The target is the Activator of Hsp90 ATPase homologue 1/2-like C-terminal domain-containing protein of Corynebacterium callunae: MPSEFSTSTFGFIARPPADVYEAIANPEQLSRYFTTGGARGRLISGDTVTWDFADFPGAFPVQVVQATEAEKIELLWGEEGDLHTVTFEFAPIDEKTRTKLTITESLAGIWHQPA

The starting binder is a nanobody: QVQLVESGGGSVQAGGSLRLSCAASGNTLRNYNLGWFRQAPGKEREGVAALRPIFGLQYYADSVKGRFTVSLDNAKNTVYLQMNSLKPEDTALYYCAATPAFRSGYALREESYDYWGQGTQVTVSA

The predicted pose of the binder on its target:
Amino acid sequence: MPSEFSTSTFGFIARPPADVYEAIANPEQLSRYFTTGGARGRLISGDTVTWDFADFPGAFPVQVVQATEAEKIELLWGEEGDLHTVTFEFAPIDEKTRTKLTITESLAGIWHQPA
Amino acid sequence: QVQLVESGGGSVQAGGSLRLSCAASGNTLRNYNLGWFRQAPGKEREGVAALRPIFGLQYYADSVKGRFTVSLDNAKNTVYLQMNSLKPEDTALYYCAATPAFRSGYALREESYDYWGQGTQVTVSA
């Protein structure tokens, strides 16, 4: 993969990995800071959830490839036929009292098939 | 509808620095995918840097990686391109671009962006 199709960022959060994971996986928490039009469905491996942003018409589907408690979330993000892989990785620090959250987006030539 | 206005262009010697600004009116840029593009004389317009604020992700062309940094100031609704260690090859008209956050597409491809500024000239002398 050329680097123009992938990028990542990380941050340090003074909360245990389970708490940071929950803030993303739980639609009630996610809707407080991210999906300003709401979110439907907990992030569970194999499910498709719905995210909504108040500034944009309509909700859009997000496919959950992997959701491993306190460790990793992998999503297919974007429009059908042009999907991006977005990965959240939760690394424990200081006896699990803090988290290194890494977010990676890659543009893969993966063809999405309907379920 | 968002309107974009670039500023901060100018002339500098090689090795110098400039910071470009792109101020927006109408809509909050946090809800947009943001890109910086440039076009040198006789060349196609190319993607330089991009920011997806919704995930906090940044993209850079290989030619500028390590020298340029894209950022967003939410309070000023302004996206910046910090350009350090400038080279004559960076001479170009620089454009700011935006598209709604839910739109997909490659971050450094101009076809992914709906809204464009008028451009600001950067000239780097040897």

The site combines strands bearing Thr7, Trp77 and Glu105, helical residues such as Phe34, and loops carrying Asp55, Phe56 and Glu79. The nanobody meets this aromatic, acidic surface mainly through CDR2 and CDR3. Numbering is sequential along each chain. All structures and outcomes here are computed predictions rather than measurements. Each variant is made from the baseline, the best design so far, and compared with it.

Predicted binding, given Arg52 to Asn in CDR2 and Arg103 to Asn in CDR3, drops. The arginines form salt bridges with target Glu105 and Glu79, respectively. Neutral asparagine cannot replace these, a likely cost, although the variant has no reliable pose.

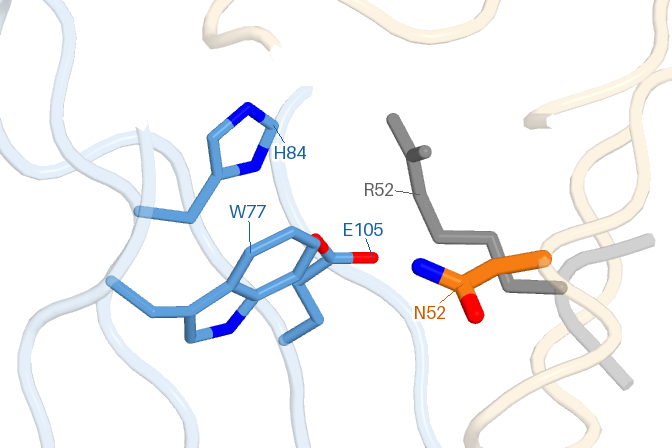
Arg52 to Asn, with the old side chain gray, the new one orange, and target Trp77, His84 and Glu105 blue. The close-ups each come from a single predicted structure, whose polar contacts are dashed; the discussion ignores those that don't recur across predictions.

Swapping Tyr106 to Trp in CDR3 leaves the modelled hold about as it was. Tyrosine rests against target Phe5 and Leu107, whereas tryptophan only grazes target Glu4. The larger ring brings no evident benefit, and tyrosine stays.

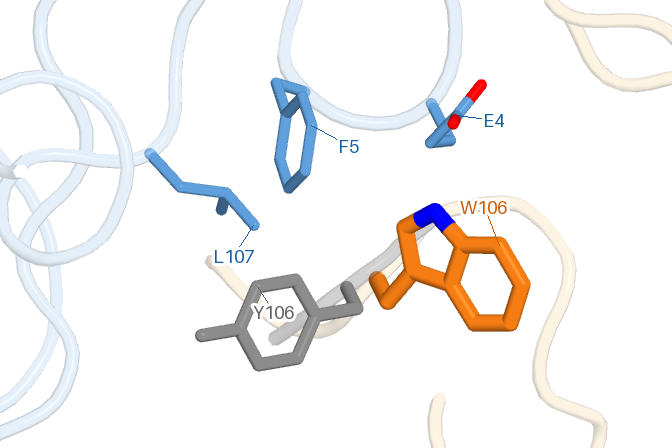
Tyr106 to Trp beside target Glu4, Phe5 and Leu107.

The binder is altered by Tyr59 to Ser in CDR2 and Phe102 to Met in CDR3. Its predicted grip is much the same, so the baseline stands. Tyr59 hydrogen-bonds to target Glu105, and Phe102 lies against target Phe56 and Phe60. Without a dependable pose, the tolerance of these swaps is unexplained.

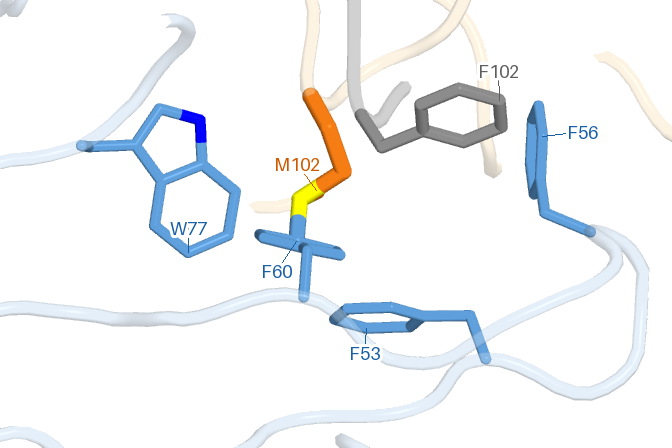
Phe102 to Met among target Phe53, Phe56, Phe60 and Trp77.

It would seem that Phe55 to Gln in CDR2, with Tyr106 to Trp, leaves predicted affinity lower. Phe55 occupies a hydrophobic pocket of target Phe34, Trp77, Val86, Phe88 and Ile103. The new pose is uncertain, but since Trp106 alone changes little, polar glutamine is the likelier cause.

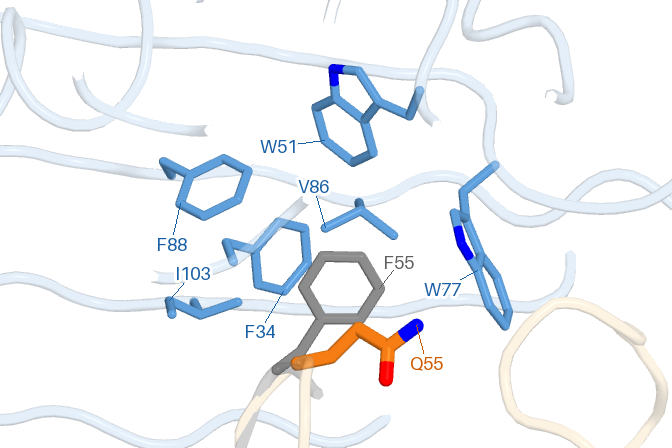
Phe55 to Gln, overlaid on the earlier pose, with target Phe34, Trp77 and Phe88.

Computed binding, given Asn31 to Glu in CDR1 and Arg103 to Lys, rises. Asn31 hydrogen-bonds to target Asp55. The longer glutamate bonds to that residue's backbone and to target Thr36, and packs against target Phe53 and Phe56. These gains may outweigh the like charge of Asp55 nearby and the lost salt bridge to target Glu79, which Lys103 scarcely reaches. Both swaps enter the baseline.

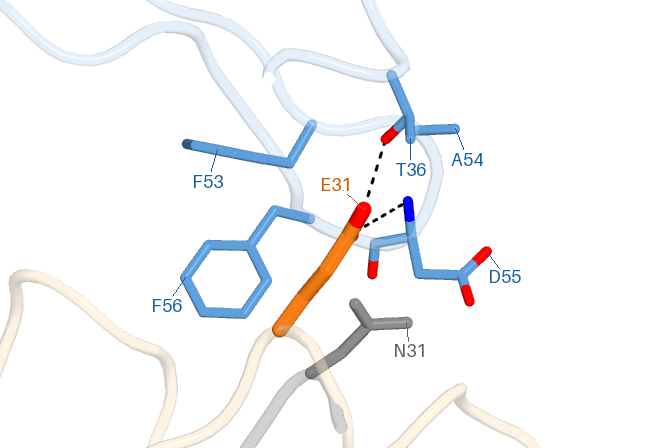
Asn31 to Glu near target Thr36, Phe53, Asp55 and Phe56.

Swapping Phe102 to Tyr leaves the predicted hold far looser. In this baseline the ring sits among target Trp51, Phe53, Phe60 and Trp77. A hydroxyl may be costly to bury in that aromatic cluster, though the variant cannot be placed with confidence.

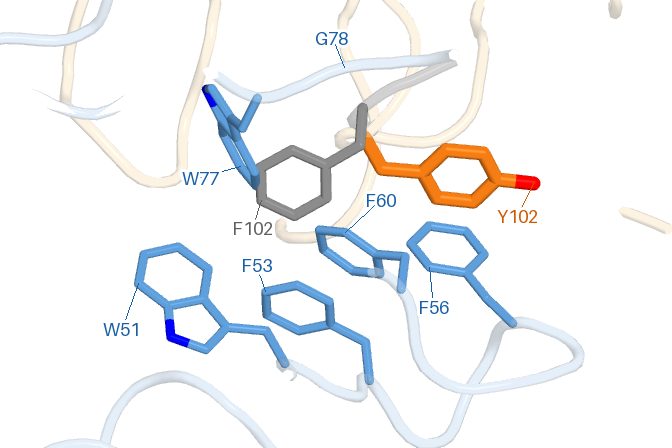
Phe102 to Tyr among target Trp51, Phe53, Phe60 and Trp77.

CDR3 is altered by Ala101 to Val and Ser104 to Ala. The modelled grip tightens, and both are kept. Ala101 only brushes the target, whereas valine packs against its Phe53 and Phe56. Binder position 104 trades a backbone hydrogen bond to target His84 for packing against it. Better nonpolar contact plausibly helps, but neither swap is tested alone.

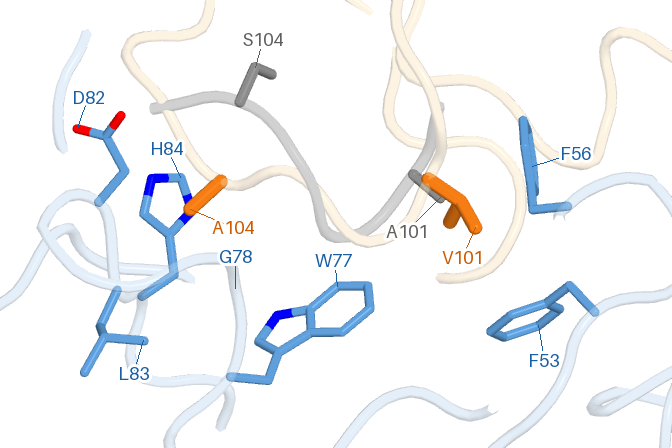
Ala101 to Val and Ser104 to Ala, the old binder overlaid on the new pose, with target Phe53, Phe56 and His84.

It would seem that Phe55 to His, with Lys103 to Arg, leaves predicted affinity much lower. No trustworthy pose emerges. Lys103 lies against target Glu79, which should also suit arginine, so suspicion falls on the smaller, more polar histidine in the hydrophobic pocket.

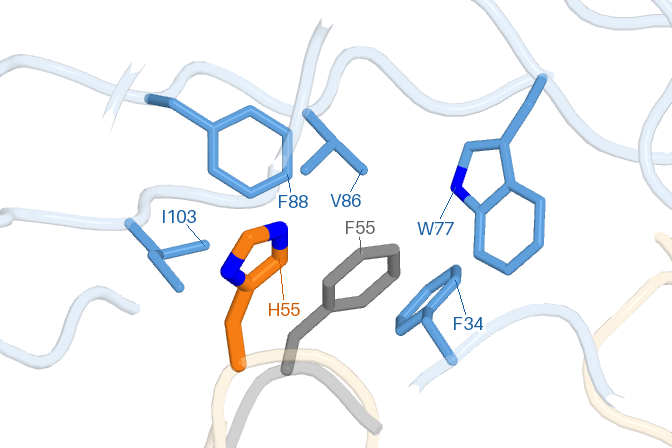
Phe55 to His, overlaid on the earlier pose, with target Phe34, Trp77 and Val86.

Predicted binding, given Glu31 to Ser, drops. Serine hydrogen-bonds to target Asp55 and avoids the like charge, but loses target Thr36 and Phe53. Reach appears to matter more here than relief of repulsion.

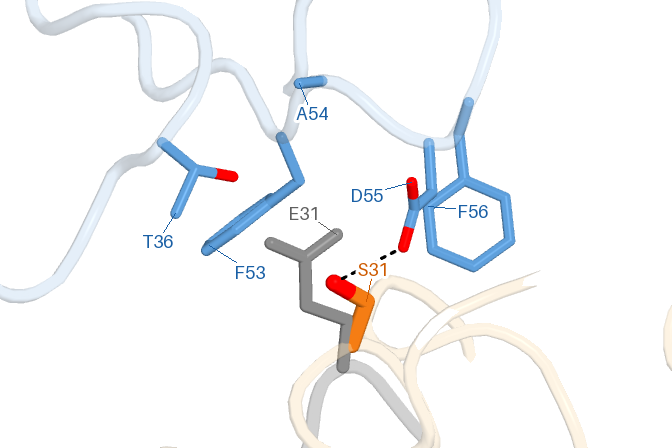
Glu31 to Ser near target Thr36, Phe53 and Asp55.

Swapping Thr28 to Val in CDR1 and Leu57 to Phe in CDR2 leaves the computed hold far looser. Thr28 bonds to target Asp55 through its backbone, as valine also could. Leu57 fits against target Thr7, Ser8, Thr9, Ile103 and Glu105, where a rigid ring may be too bulky. With paired swaps and an uncertain pose, this reading is tentative.

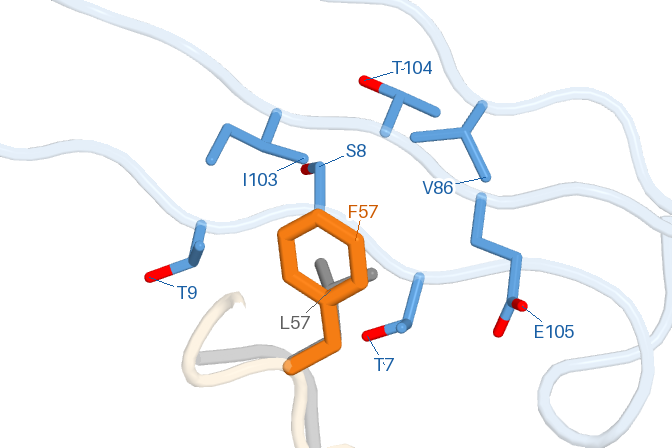
Leu57 to Phe, overlaid on the earlier pose, with target Thr7, Thr9 and Ile103.

The binder is altered by Phe102 to Tyr and Tyr106 to Ile. Its predicted grip tightens, and both carry forward. Isoleucine keeps target Phe5 and Leu107 and adds Glu4. Before and after the swap, ring 102 lies against target Phe56, Phe60 and Glu79. This setting is more polar than the one where tyrosine fared badly, which may explain its acceptance, though the gain could come from isoleucine.

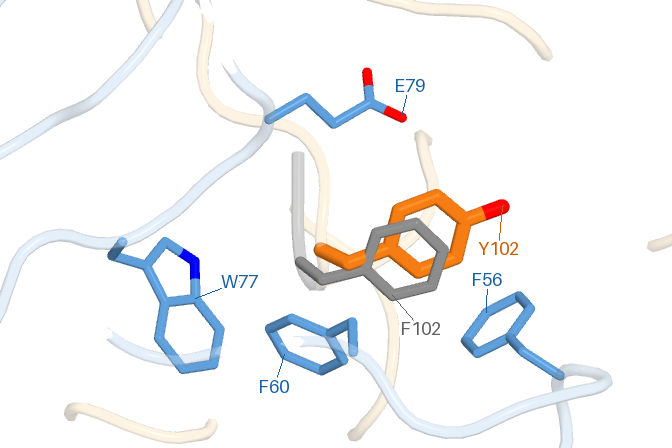
Phe102 to Tyr beside target Phe56, Phe60 and Glu79.

It would seem that Tyr32 to Asp in CDR1, with Pro100 to Arg in CDR3, leaves computed affinity much lower. Both original residues press on target Phe56. Arginine maintains contact, but aspartate nearly loses it. Placing charges around this ring and giving up proline's rigidity may both hurt.

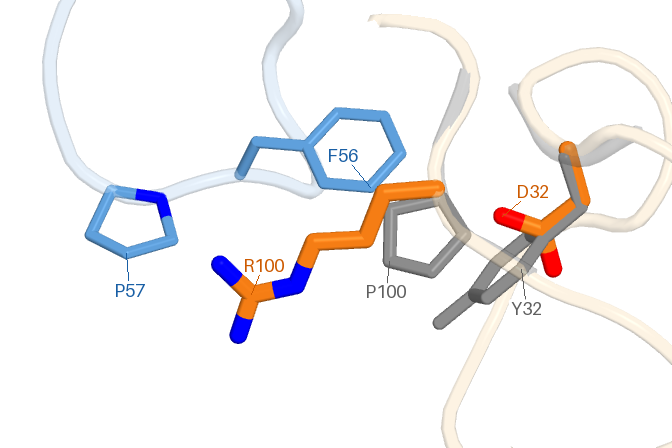
Tyr32 to Asp and Pro100 to Arg beside target Phe56 and Pro57.

Modelled binding, given Val101 to Tyr and Tyr102 to Phe, stays about level. Val101 here touches target Phe53 and Trp77, and tyrosine adds Phe56 and Phe60. Phe102 gains a backbone hydrogen bond with target Glu79. The extra contacts bring no clear advantage, and the baseline stands.

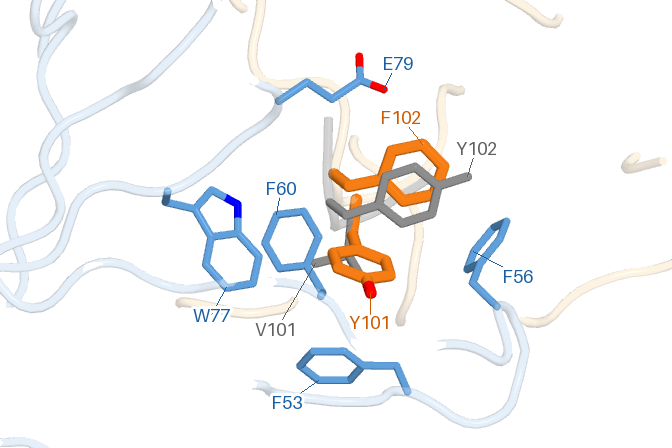
Val101 to Tyr and Tyr102 to Phe among target Phe56, Phe60, Trp77 and Glu79.

Swapping Gly105 to Arg in CDR3 leaves the predicted hold tighter, and arginine joins the baseline. Either residue hydrogen-bonds through its backbone to target Asp82 and His84, so these contacts do not explain the gain. Positive charge near the acidic loop may help, as may the renewed packing of binder Arg52 against target Glu105.

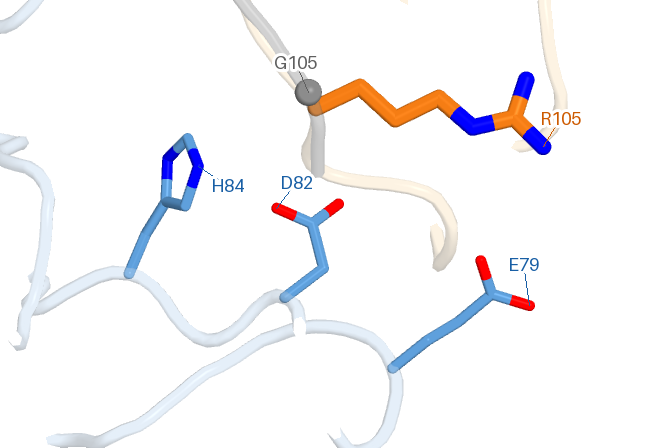
Gly105 to Arg near target Glu79, Asp82 and His84.

The binder is altered by Tyr59 to Phe. Its modelled grip loosens. The ring still meets target Ser6 and Thr7, but loses contact with Glu4 and the hydrogen bond to Glu105. The hydroxyl seems useful in this baseline, although serine was tolerated in an earlier pairing.

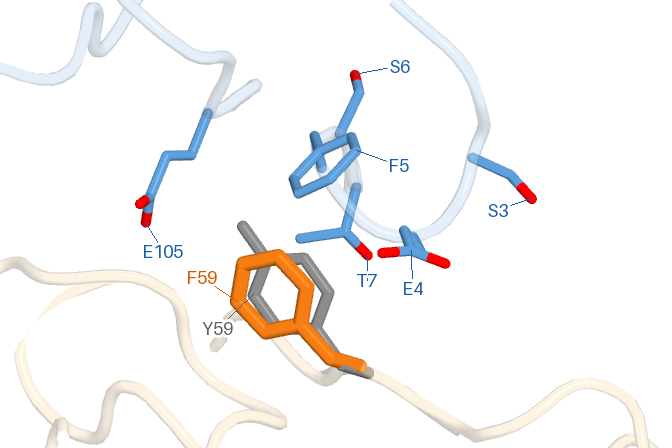
Tyr59 to Phe beside target Glu4, Ser6, Thr7 and Glu105.

It would seem that Arg105 to Ser and Arg109 to Tyr, both in CDR3, leave predicted affinity much lower. Ser105 loses the backbone bonds to target Asp82 and His84. Tyr109 touches target Pro2 but forfeits a salt bridge to target Glu4. Both swaps remove positive charge facing an acidic surface, and either could be responsible.

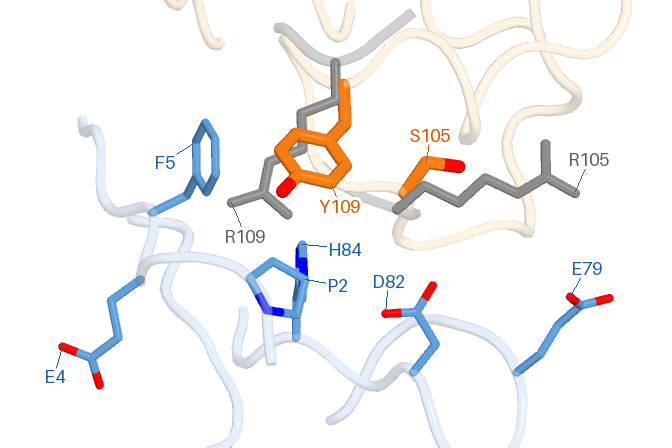
Arg105 to Ser and Arg109 to Tyr with target Pro2, Glu4, Asp82 and His84.

Computed binding, given Tyr32 to Phe and Tyr102 to Lys, drops. Phe32 preserves the packing against target Phe56, while Lys102 keeps target Phe60 but loses Phe56 and Glu79. A flexible, charged chain is probably a poor substitute for the ring.

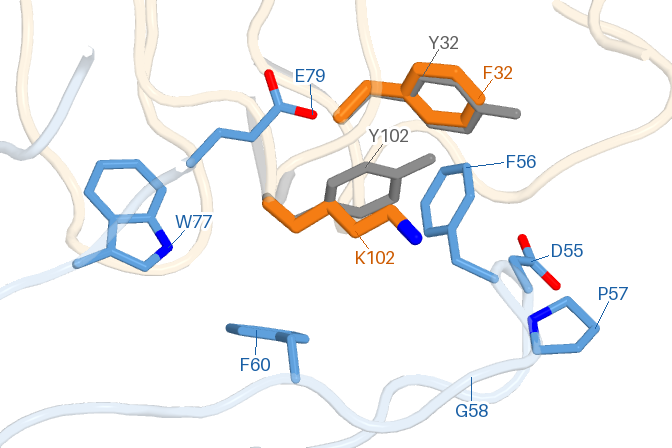
Tyr32 to Phe and Tyr102 to Lys with target Phe56, Phe60 and Glu79.

Swapping Lys103 to Pro leaves the predicted hold looser. Proline still touches target Glu79, but binder Tyr102 loses target Phe56, and binder Arg105 loses its backbone bonds. Proline's restricted backbone probably reshapes the surrounding loop.

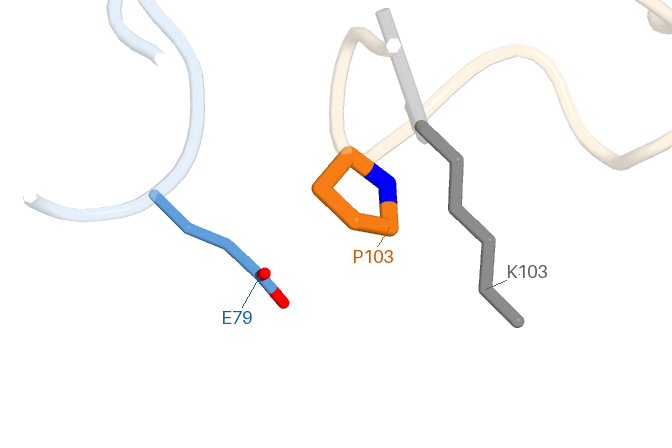
Lys103 to Pro beside target Glu79.

The best design overall is: QVQLVESGGGSVQAGGSLRLSCAASGNTLREYNLGWFRQAPGKEREGVAALRPIFGLQYYADSVKGRFTVSLDNAKNTVYLQMNSLKPEDTALYYCAATPVYKARIALREESYDYWGQGTQVTVSA

It carries Asn31 to Glu, Ala101 to Val, Phe102 to Tyr, Arg103 to Lys, Ser104 to Ala, Gly105 to Arg and Tyr106 to Ile. Its predicted binding is far better than that of the starting nanobody, and its interface is modelled with confidence.

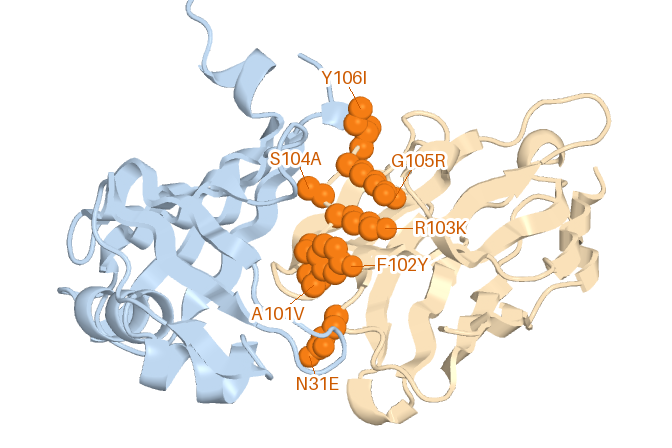
The final complex, with the target pale blue, the binder pale orange and the changed side chains as orange spheres.

Against this target, the predictions favor a hydrophobic core with a polar, largely positive rim. In CDR2 they favor keeping Phe55 in the pocket, Leu57 against the strands, and Arg52 and Tyr59 as partners for target Glu105. Around target Phe56 they favor aromatic rings at binder positions 32 and 102, proline at 100 and a hydrophobic side chain such as valine at 101. Whether ring 102 accepts a hydroxyl appears to depend on its surroundings.

At the binder's rim, the predictions favor the reach of Glu31, arginine at 105 and 109, and, within the pairs tested, nonpolar Ala104 and Ile106. They disfavor shortening residue 31 and placing proline at 103. Paired swaps also argue, less directly, against polar residues at 55, a ring at 57, and charges at 32, 100 or 102.